# Swapping residues in a nanobody against a molybdopterin synthase subunit

The target is the molybdopterin synthase sulfur carrier subunit from Bacteroidota.

Target sequence: MKIKLVTFGIAKEIIGAPECNLEVKVPCNIGDLKQILMTQYQEFKKLQSIKFAINENYQEDHFLLHEGDEVVIIPPVSGG

Starting nanobody, numbered sequentially along the chain: QVQLQESGGGLVQAGGSLRLSCKASGITSDIYGVTWYRQAPGKERELVALITSSGRRLTVDSVKGRFTISRDNVQNTVYLEMNNLKPEDTAVYYCNAELRYTSDEYWGQGTQVTVSS

A model of the two together, with the target as the first chain:
């Protein structure tokens, strides 16, 4: 399935784009997405407080992704 | 460059409402996202709400249903409409604009919101 990442701050610097498309296998939850990102982008391993938002809400690791989901990656606020 | 001007803060009683404005000026076409943060005395700054240039929005759970973020593209202004205000909402509120293709971000000077019981 295809999802869109929408990135801010340090997440945007690591990924190198404000938005990018990612193809993931079905099923995929946010916890699985975190592992995919850490595998593709080693600097994500250093970011422990990144949050993910879908449909205007933060979502937890067990939230299942669906085709066409837009996942907003929110980096740590205070530490930049 | 981008310059941000916040307005709309003040003193309000619990249960009241305020609307904050964040007006952007300068070279605003590259703005990708505008975020409202707040910082209460002795606390770390926290994200409150975010809106992207495509209109995607986020509000944090502590203010969901009470705060609404919106944008007026003609005025280059982002609003935070705050309803049913509580004393724990007391903080300095800051807007932040982040550009699409660079790491550049810009901050307003902040506007004080004080909610009395």
């Amino acid at each position: 399935m295809k999802i869109k990442l929408v990135t801010f701050g340090i997440a945007k610097e690591i990924i190198g784009a404000p938005e990018c498309n990612l193809e993931v296998k079905v099923p995929c939850n946010i916890g699985d997405l975190k592992q995919i990102l850490m595998t593709q982008y080693q600097e994500f391993k250093k970011l422990q407080s990144i949050k993910f938002a879908i449909n205007e809400n933060y979502q937890e690791d067990h939230f299942l992704l669906h085709e066409g989901d837009e996942v907003v990656i929110i980096p740590p606020v205070s530490g930049g | 460059q981008v310059q941000l001007q916040e307005s709309g803060g003040g003193l309000v009683q619990a249960g009241g409402s305020l609307r904050l404005s964040c007006k952007a000026s300068g070279i605003t076409s590259d703005i990708y996202g505008v975020t409202w943060y707040r910082q209460a005395p002795g606390k770390e700054r926290e994200l409150v709400a975010l809106i992207t240039s495509s209109g995607r929005r986020l509000t944090v759970d502590s203010v969901k249903g009470r705060f609404t973020i919106s944008r007026d593209n003609v005025q280059n202004t982002v609003y935070l409409e705050m309803n049913n205000l509580k004393p724990e909402d007391t903080a300095v509120y800051y807007c932040n604009a982040e550009l699409r293709y660079t790491s550049d971000e810009y901050w307003g000077q902040g506007t004080q919101v004080t909610v009395s019981s």

All structures and binding changes here are computed predictions, not experimental observations.

## Trial 1: Y32W

The binder's Y32, in CDR1, rests against the target's F8, P18 and E19 and hydrogen-bonds to the P18 backbone. Does Y32W reduce predicted affinity?

No, it raises it, and this variant becomes the current lead. W32 touches the same residues, adds target V6 and hydrogen-bonds to the T7 backbone instead. The larger ring probably covers this partly nonpolar patch better.

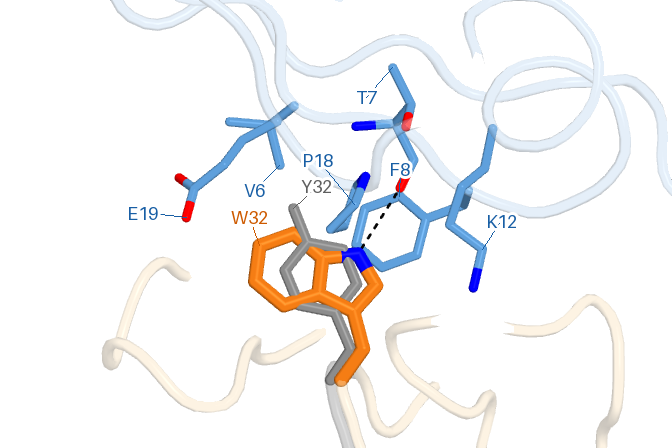
Y32W near target V6, T7, F8, P18 and E19, with the old side chain gray, the new one orange and target residues blue. Throughout, dashed lines are the polar contacts of just the one model drawn; the description keeps to bonds found in a majority of the models.

## Trial 2: E98L

In CDR3, binder E98 touches the target's F8 and K12, hydrogen-bonds to the G9 backbone and forms a salt bridge with K12. Is E98L worth pursuing for binding?

No, it is predicted to bind far worse and is dropped. No reliable bound arrangement emerges. Leucine can make neither polar interaction, which suggests that they anchor the loop.

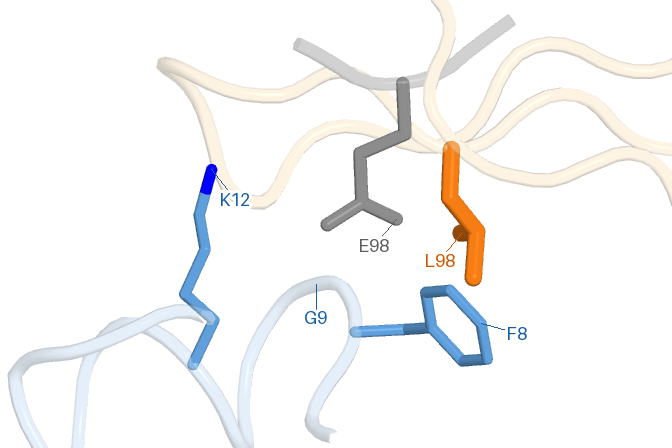
E98L beside target F8, G9 and K12.

## Trial 3: L58I

Binder L58, in CDR2, lies against target A53, E56, N57, Y58 and I74. True or false: L58I weakens predicted binding.

False, it strengthens it, and the swap joins the current lead. I58 trades target N57 for V72, while binder L50 reaches target I74 and binder R57 gains a backbone hydrogen bond to target E56. Isoleucine, branched nearer the backbone, may fit this hydrophobic patch more snugly.

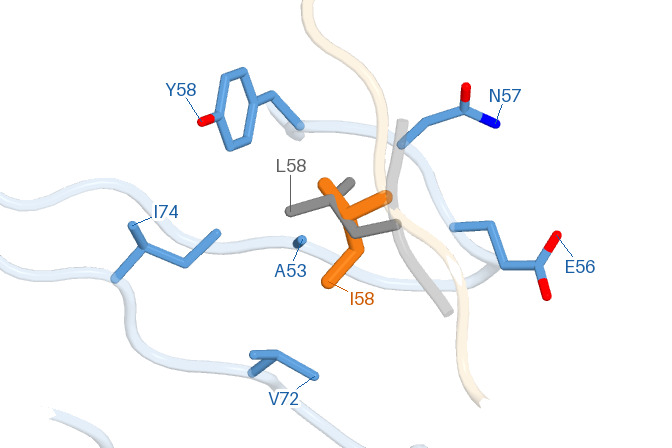
L58I among target A53, E56, N57, Y58, V72 and I74.

## Trial 4: T102S

Binder T102, in CDR3, hydrogen-bonds to target K12 through its backbone. How does T102S affect recognition of the target?

Predicted recognition looks essentially the same, so T102 stays. Serine keeps the backbone bond, and threonine's methyl group seems to contribute little.

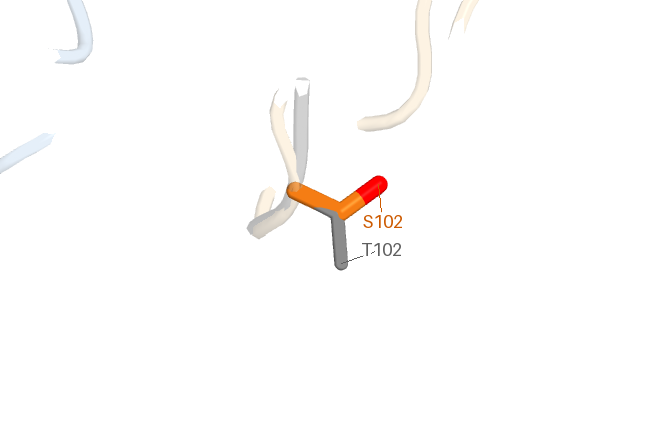
T102S, with no target residue close enough to draw.

## Trial 5: G33S and T102S

Binder G33, in CDR1, only grazes target F8, and T102 has its backbone bond to target K12. Do G33S and T102S together weaken binding?

Yes, the model says they do, and neither is kept. S33 meets F8, S102 keeps its bond and binder W32 reaches K12, but the L50 and R57 contacts gained in trial 3 vanish. Since T102S alone is neutral, G33S is the likelier cause, perhaps because there is little room beside F8.

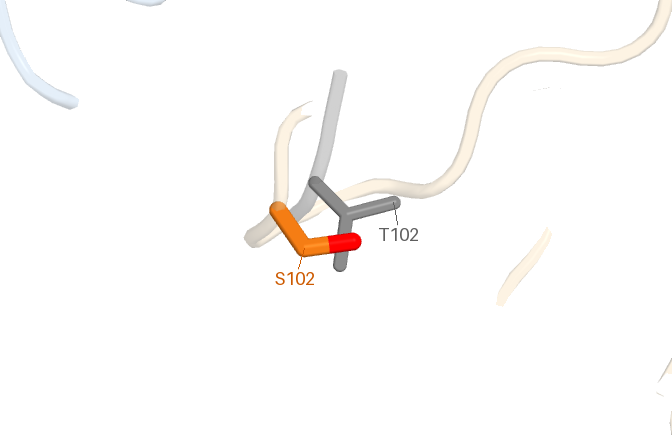
T102S, with no target residue near enough to show.

## Trial 6: T52D and T59L

In CDR2, binder T52 touches target F8, while T59 just brushes target E56. Do T52D and T59L reduce predicted affinity?

No, they raise it, and both enter the current lead. D52 still touches F8, and L59 skims target Y58. Binder W32 gains target K12, and binder R56 touches target V6 while nearing the like-charged K4. The L50 and R57 contacts from trial 3 are lost here too, so they are apparently dispensable. The contacts do not clearly explain the gain, and neither swap can be credited alone.

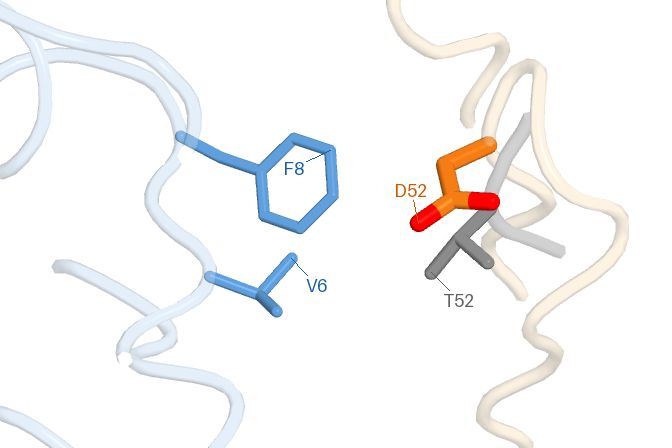
T52D near target V6 and F8.

## Trial 7: E98L

In the current lead, binder E98 still engages target F8, G9 and K12. Is E98L worth pursuing in this setting?

No, predicted binding is again far worse, and E98 stays. The model finds no convincing complex, so the swaps adopted since trial 2 seem unable to replace glutamate's polar bonds.

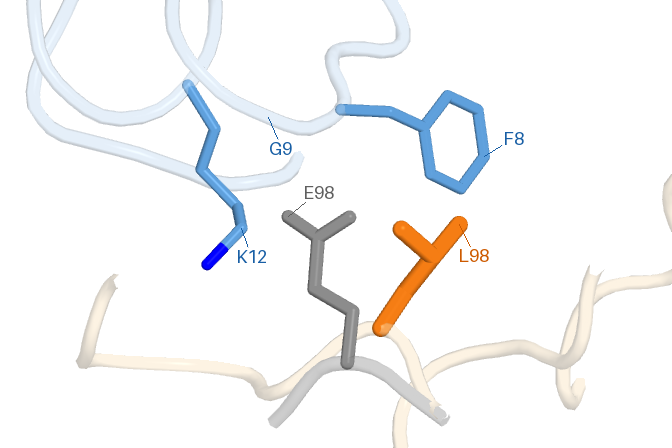
E98L laid onto the earlier design's pose, beside target F8, G9 and K12.

## Trial 8: I58N

Binder I58 now sits against target A53, E56, Y58 and V72. True or false: I58N makes the nanobody a weaker binder.

True, it is predicted to be far weaker and is discarded. Its placement on the target becomes uncertain. Asparagine is similar in size but polar, and burying its amide against a largely hydrophobic surface is probably costly.

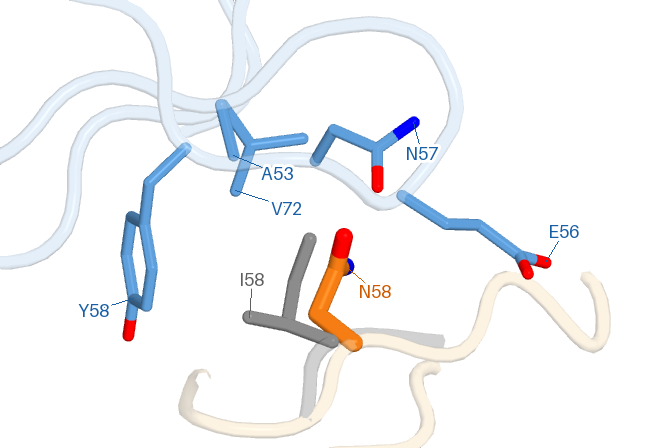
I58N overlaid on the earlier design's pose, among target A53, E56, N57, Y58 and V72.

## Trial 9: L50P

Binder L50, in CDR2, leans on target F8. What does L50P do to recognition?

Predicted recognition suffers, and the swap is rejected. P50 still touches F8, binder I58 gains target N57, and binder R100 forms a salt bridge with target E19. However, binder W32, V60 and E98 lose their packing against target F8, Y58 and K12, respectively. Proline restricts the backbone and lacks an amide hydrogen, so it may distort the strand and shift the interface.

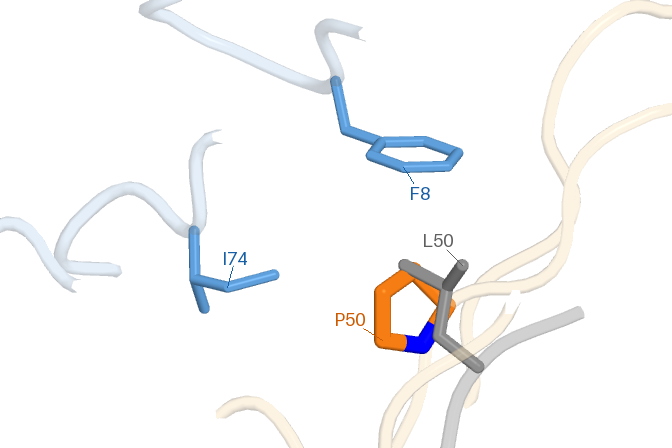
L50P near target F8 and I74.

## Trial 10: E98D

Binder E98 combines packing against target F8 and K12 with polar bonds to G9 and K12. Does E98D weaken binding?

Yes, in the prediction it does, though less than E98L, and E98 remains. D98 keeps the hydrogen bond and salt bridge but loses the packing, and binder R100 loses its backbone bond to K12. The site appears to need both glutamate's charge and its extra carbon.

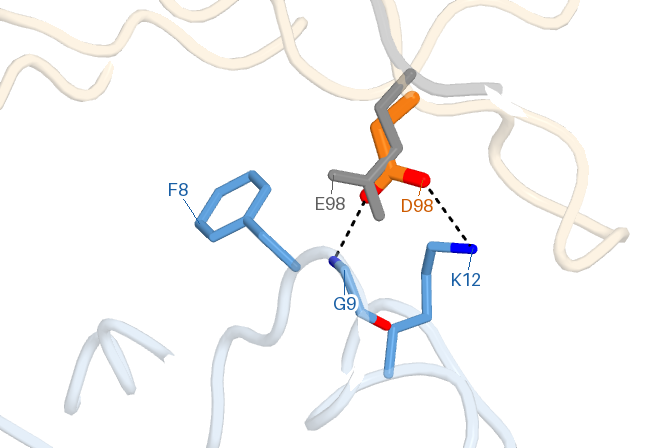
E98D beside target F8, G9 and K12.

## Trial 11: W32F and G33D

Binder W32 spans target V6, F8, K12, P18 and E19 and bonds to the T7 backbone, while G33 hardly reaches F8. Do W32F and G33D reduce predicted affinity?

Yes, sharply, and both are dropped. F32 holds no lasting contact, and D33 lies against F8. Binder E98 loses its packing on F8 and S103 its packing on target E13, although R100 pairs with target E19. Losing the ring's hydrogen-bond donor or placing a charge beside F8 could each hurt, and this trial cannot separate them.

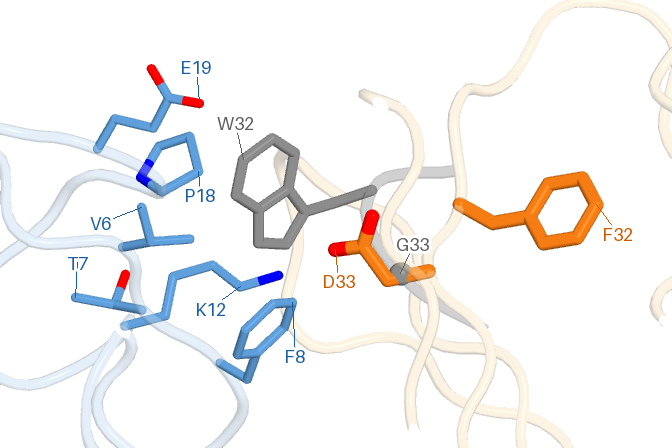
W32F and G33D near target V6, T7, F8, K12, P18 and E19.

## Trial 12: W32Y

Binder W32 covers the target from V6 and F8 across to K12, P18 and E19. Is returning to tyrosine with W32Y worth pursuing?

No, it is expected to bind worse, so W32 stays. Y32 hydrogen-bonds to the backbones of target T7 and P18 but does not touch V6 or E19. As in trial 1, broad coverage seems to be tryptophan's advantage, outweighing an extra hydrogen bond.

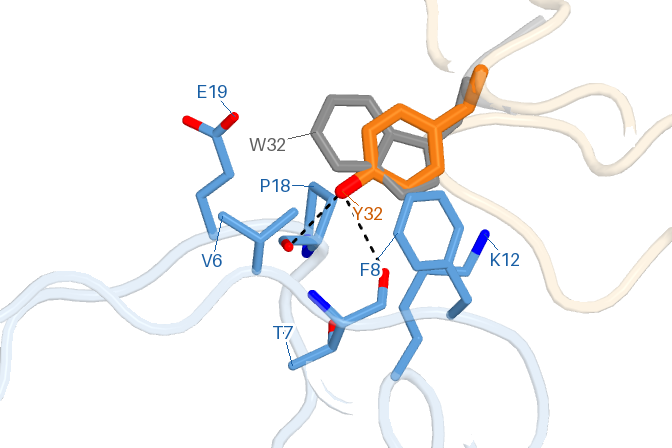
W32Y near target V6, T7, F8, K12, P18 and E19.

## Trial 13: L99Y

Binder L99, in CDR3, meets target K12 through a backbone hydrogen bond. True or false: L99Y weakens the interaction.

False; predicted binding barely shifts, and L99 is retained. Y99 makes the same bond and adds no contact, so the side chain probably matters little here.

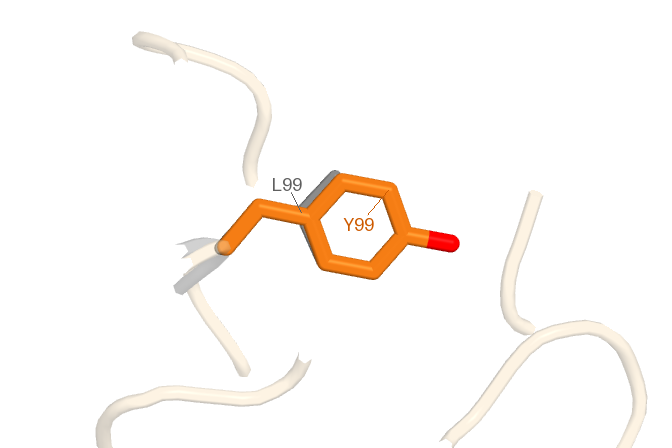
L99Y, with no target residue close enough to draw.

## Trial 14: R56K

Binder R56, in CDR2, touches target V6 and forms salt bridges with E19 and E70, close to the positive K4. How does R56K change recognition?

Predicted recognition suffers greatly, and R56 stays. K56 merely touches E70, with neither salt bridge. New bonds from binder R57 to target E56 and binder R100 to target E19 do not compensate. Arginine's broad guanidinium group can probably span two glutamates where lysine's single amine cannot.

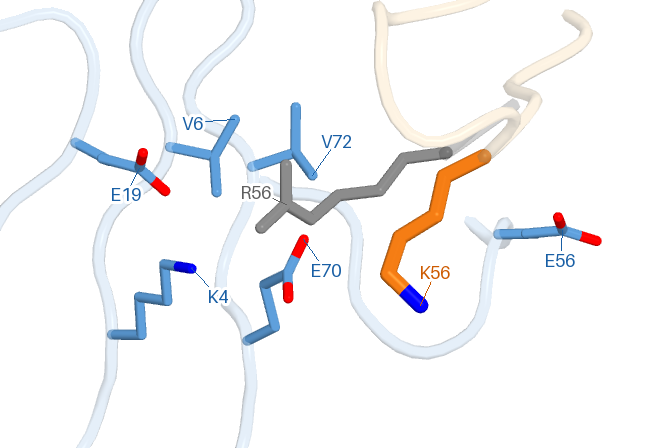
R56K among target K4, V6, E19, E56, E70 and V72.

## Trial 15: L50R

Binder L50 has its contact with target F8. Does L50R weaken binding?

No, it is predicted to strengthen it, and R50 joins the current lead. R50 lies against F8, and the binder's framework L47 now does too. Binder W32 and D52 leave F8, and W32 also leaves target K12. Arginine may form a cation–π interaction with the ring while sparing the backbone the constraint of proline, though the contacts alone do not establish this.

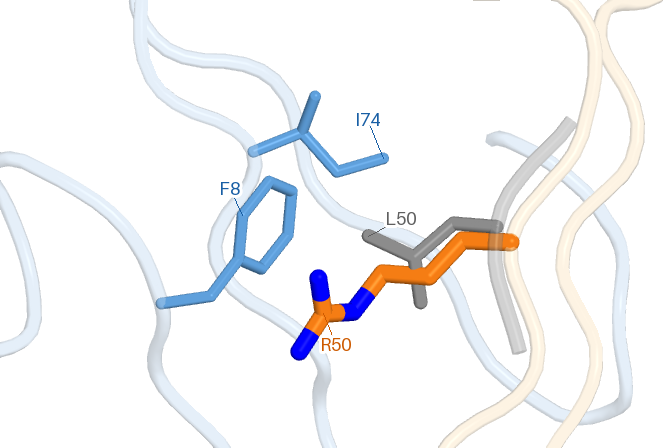
L50R near target F8 and I74.

## Trial 16: R56K

With R50 in place, binder R56 still touches target V6 and bridges E19 and E70. Does R56K reduce predicted affinity now?

Yes, it reduces it, though less severely than before, and is again rejected. K56 keeps the E70 salt bridge but loses E19 and V6, while binder R57 gains a backbone bond to target E56. Positive charge alone seems insufficient.

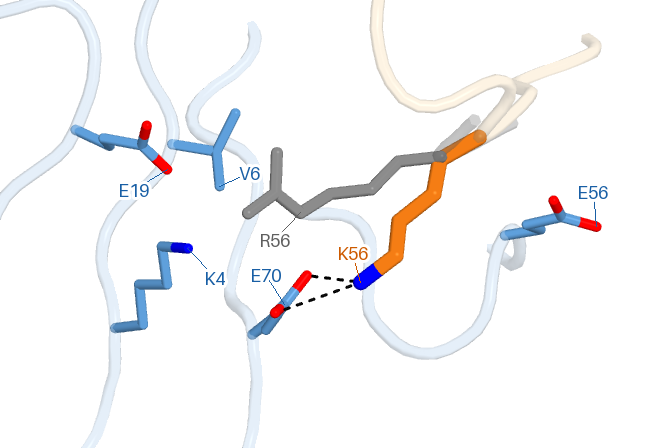
R56K among target K4, V6, E19, E56 and E70.

## Trial 17: R100K

Binder R100, in CDR3, touches target P18 and bonds to K12 through its backbone. Is R100K worth pursuing?

Not for binding, which is predicted to be about the same, so R100 stays. K100 preserves both contacts, presumably because neither needs the guanidinium group.

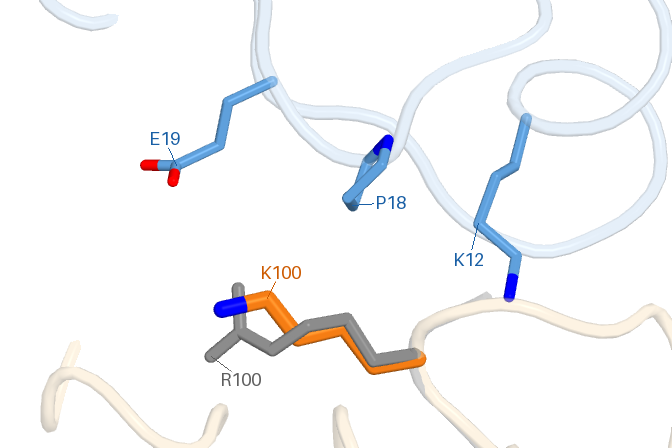
R100K near target K12, P18 and E19.

## Trial 18: L59W

Binder L59 now shares a backbone-to-backbone hydrogen bond with target E56. True or false: L59W weakens binding.

True, predicted binding is weaker, and L59 stays. W59 rests against E56 without that bond, and binder I58 loses target Y58. The bulky ring may push this stretch of CDR2 out of position.

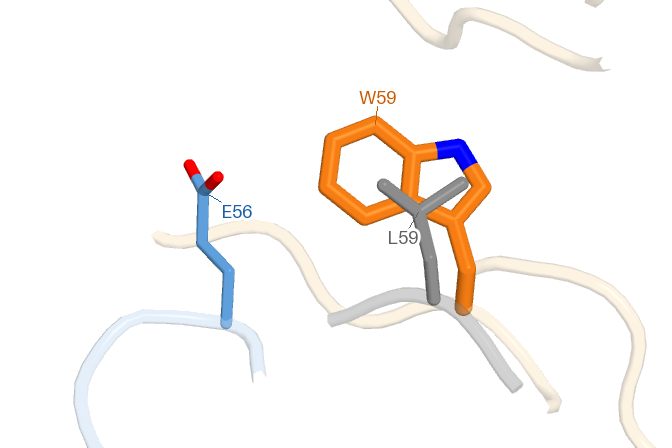
L59W beside target E56.

## The best design

The best design comes from trial 15 and carries Y32W, L50R, T52D, L58I and T59L. It is predicted to bind far better than the starting nanobody, with a confidently modelled interface.

Final sequence: QVQLQESGGGLVQAGGSLRLSCKASGITSDIWGVTWYRQAPGKERELVARIDSSGRRILVDSVKGRFTISRDNVQNTVYLEMNNLKPEDTAVYYCNAELRYTSDEYWGQGTQVTVSS

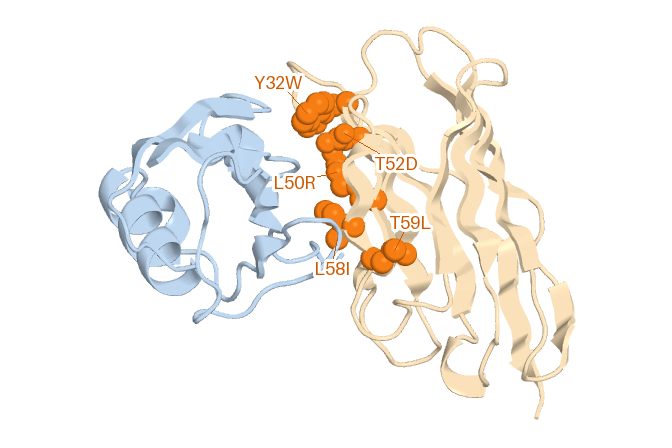
The whole final complex, with the target pale blue, the binder pale orange and side chains that differ from the start as orange spheres.

## What this target wants from a binder

The predictions favor glutamate at binder position 98, long enough to touch target F8 while bonding to G9 and K12. They also favor arginine at 56, bridging target E19 and E70, and hydrophobic isoleucine at 58, against target A53, Y58, V72 and I74. Tryptophan at 32 covers target V6, P18 and E19 and bonds to T7, and arginine at 50 suits target F8. D52 and L59 are supported only as a pair.

Binder positions 99, 100 and 102 hold target K12 through their backbones and tolerate the swaps tried. The predictions argue against shortening or neutralizing binder E98, and against lysine at 56, a polar residue at 58, a smaller ring at 32, proline at 50 and tryptophan at 59. Glycine looks safest at 33, although its replacements are tested only alongside other swaps.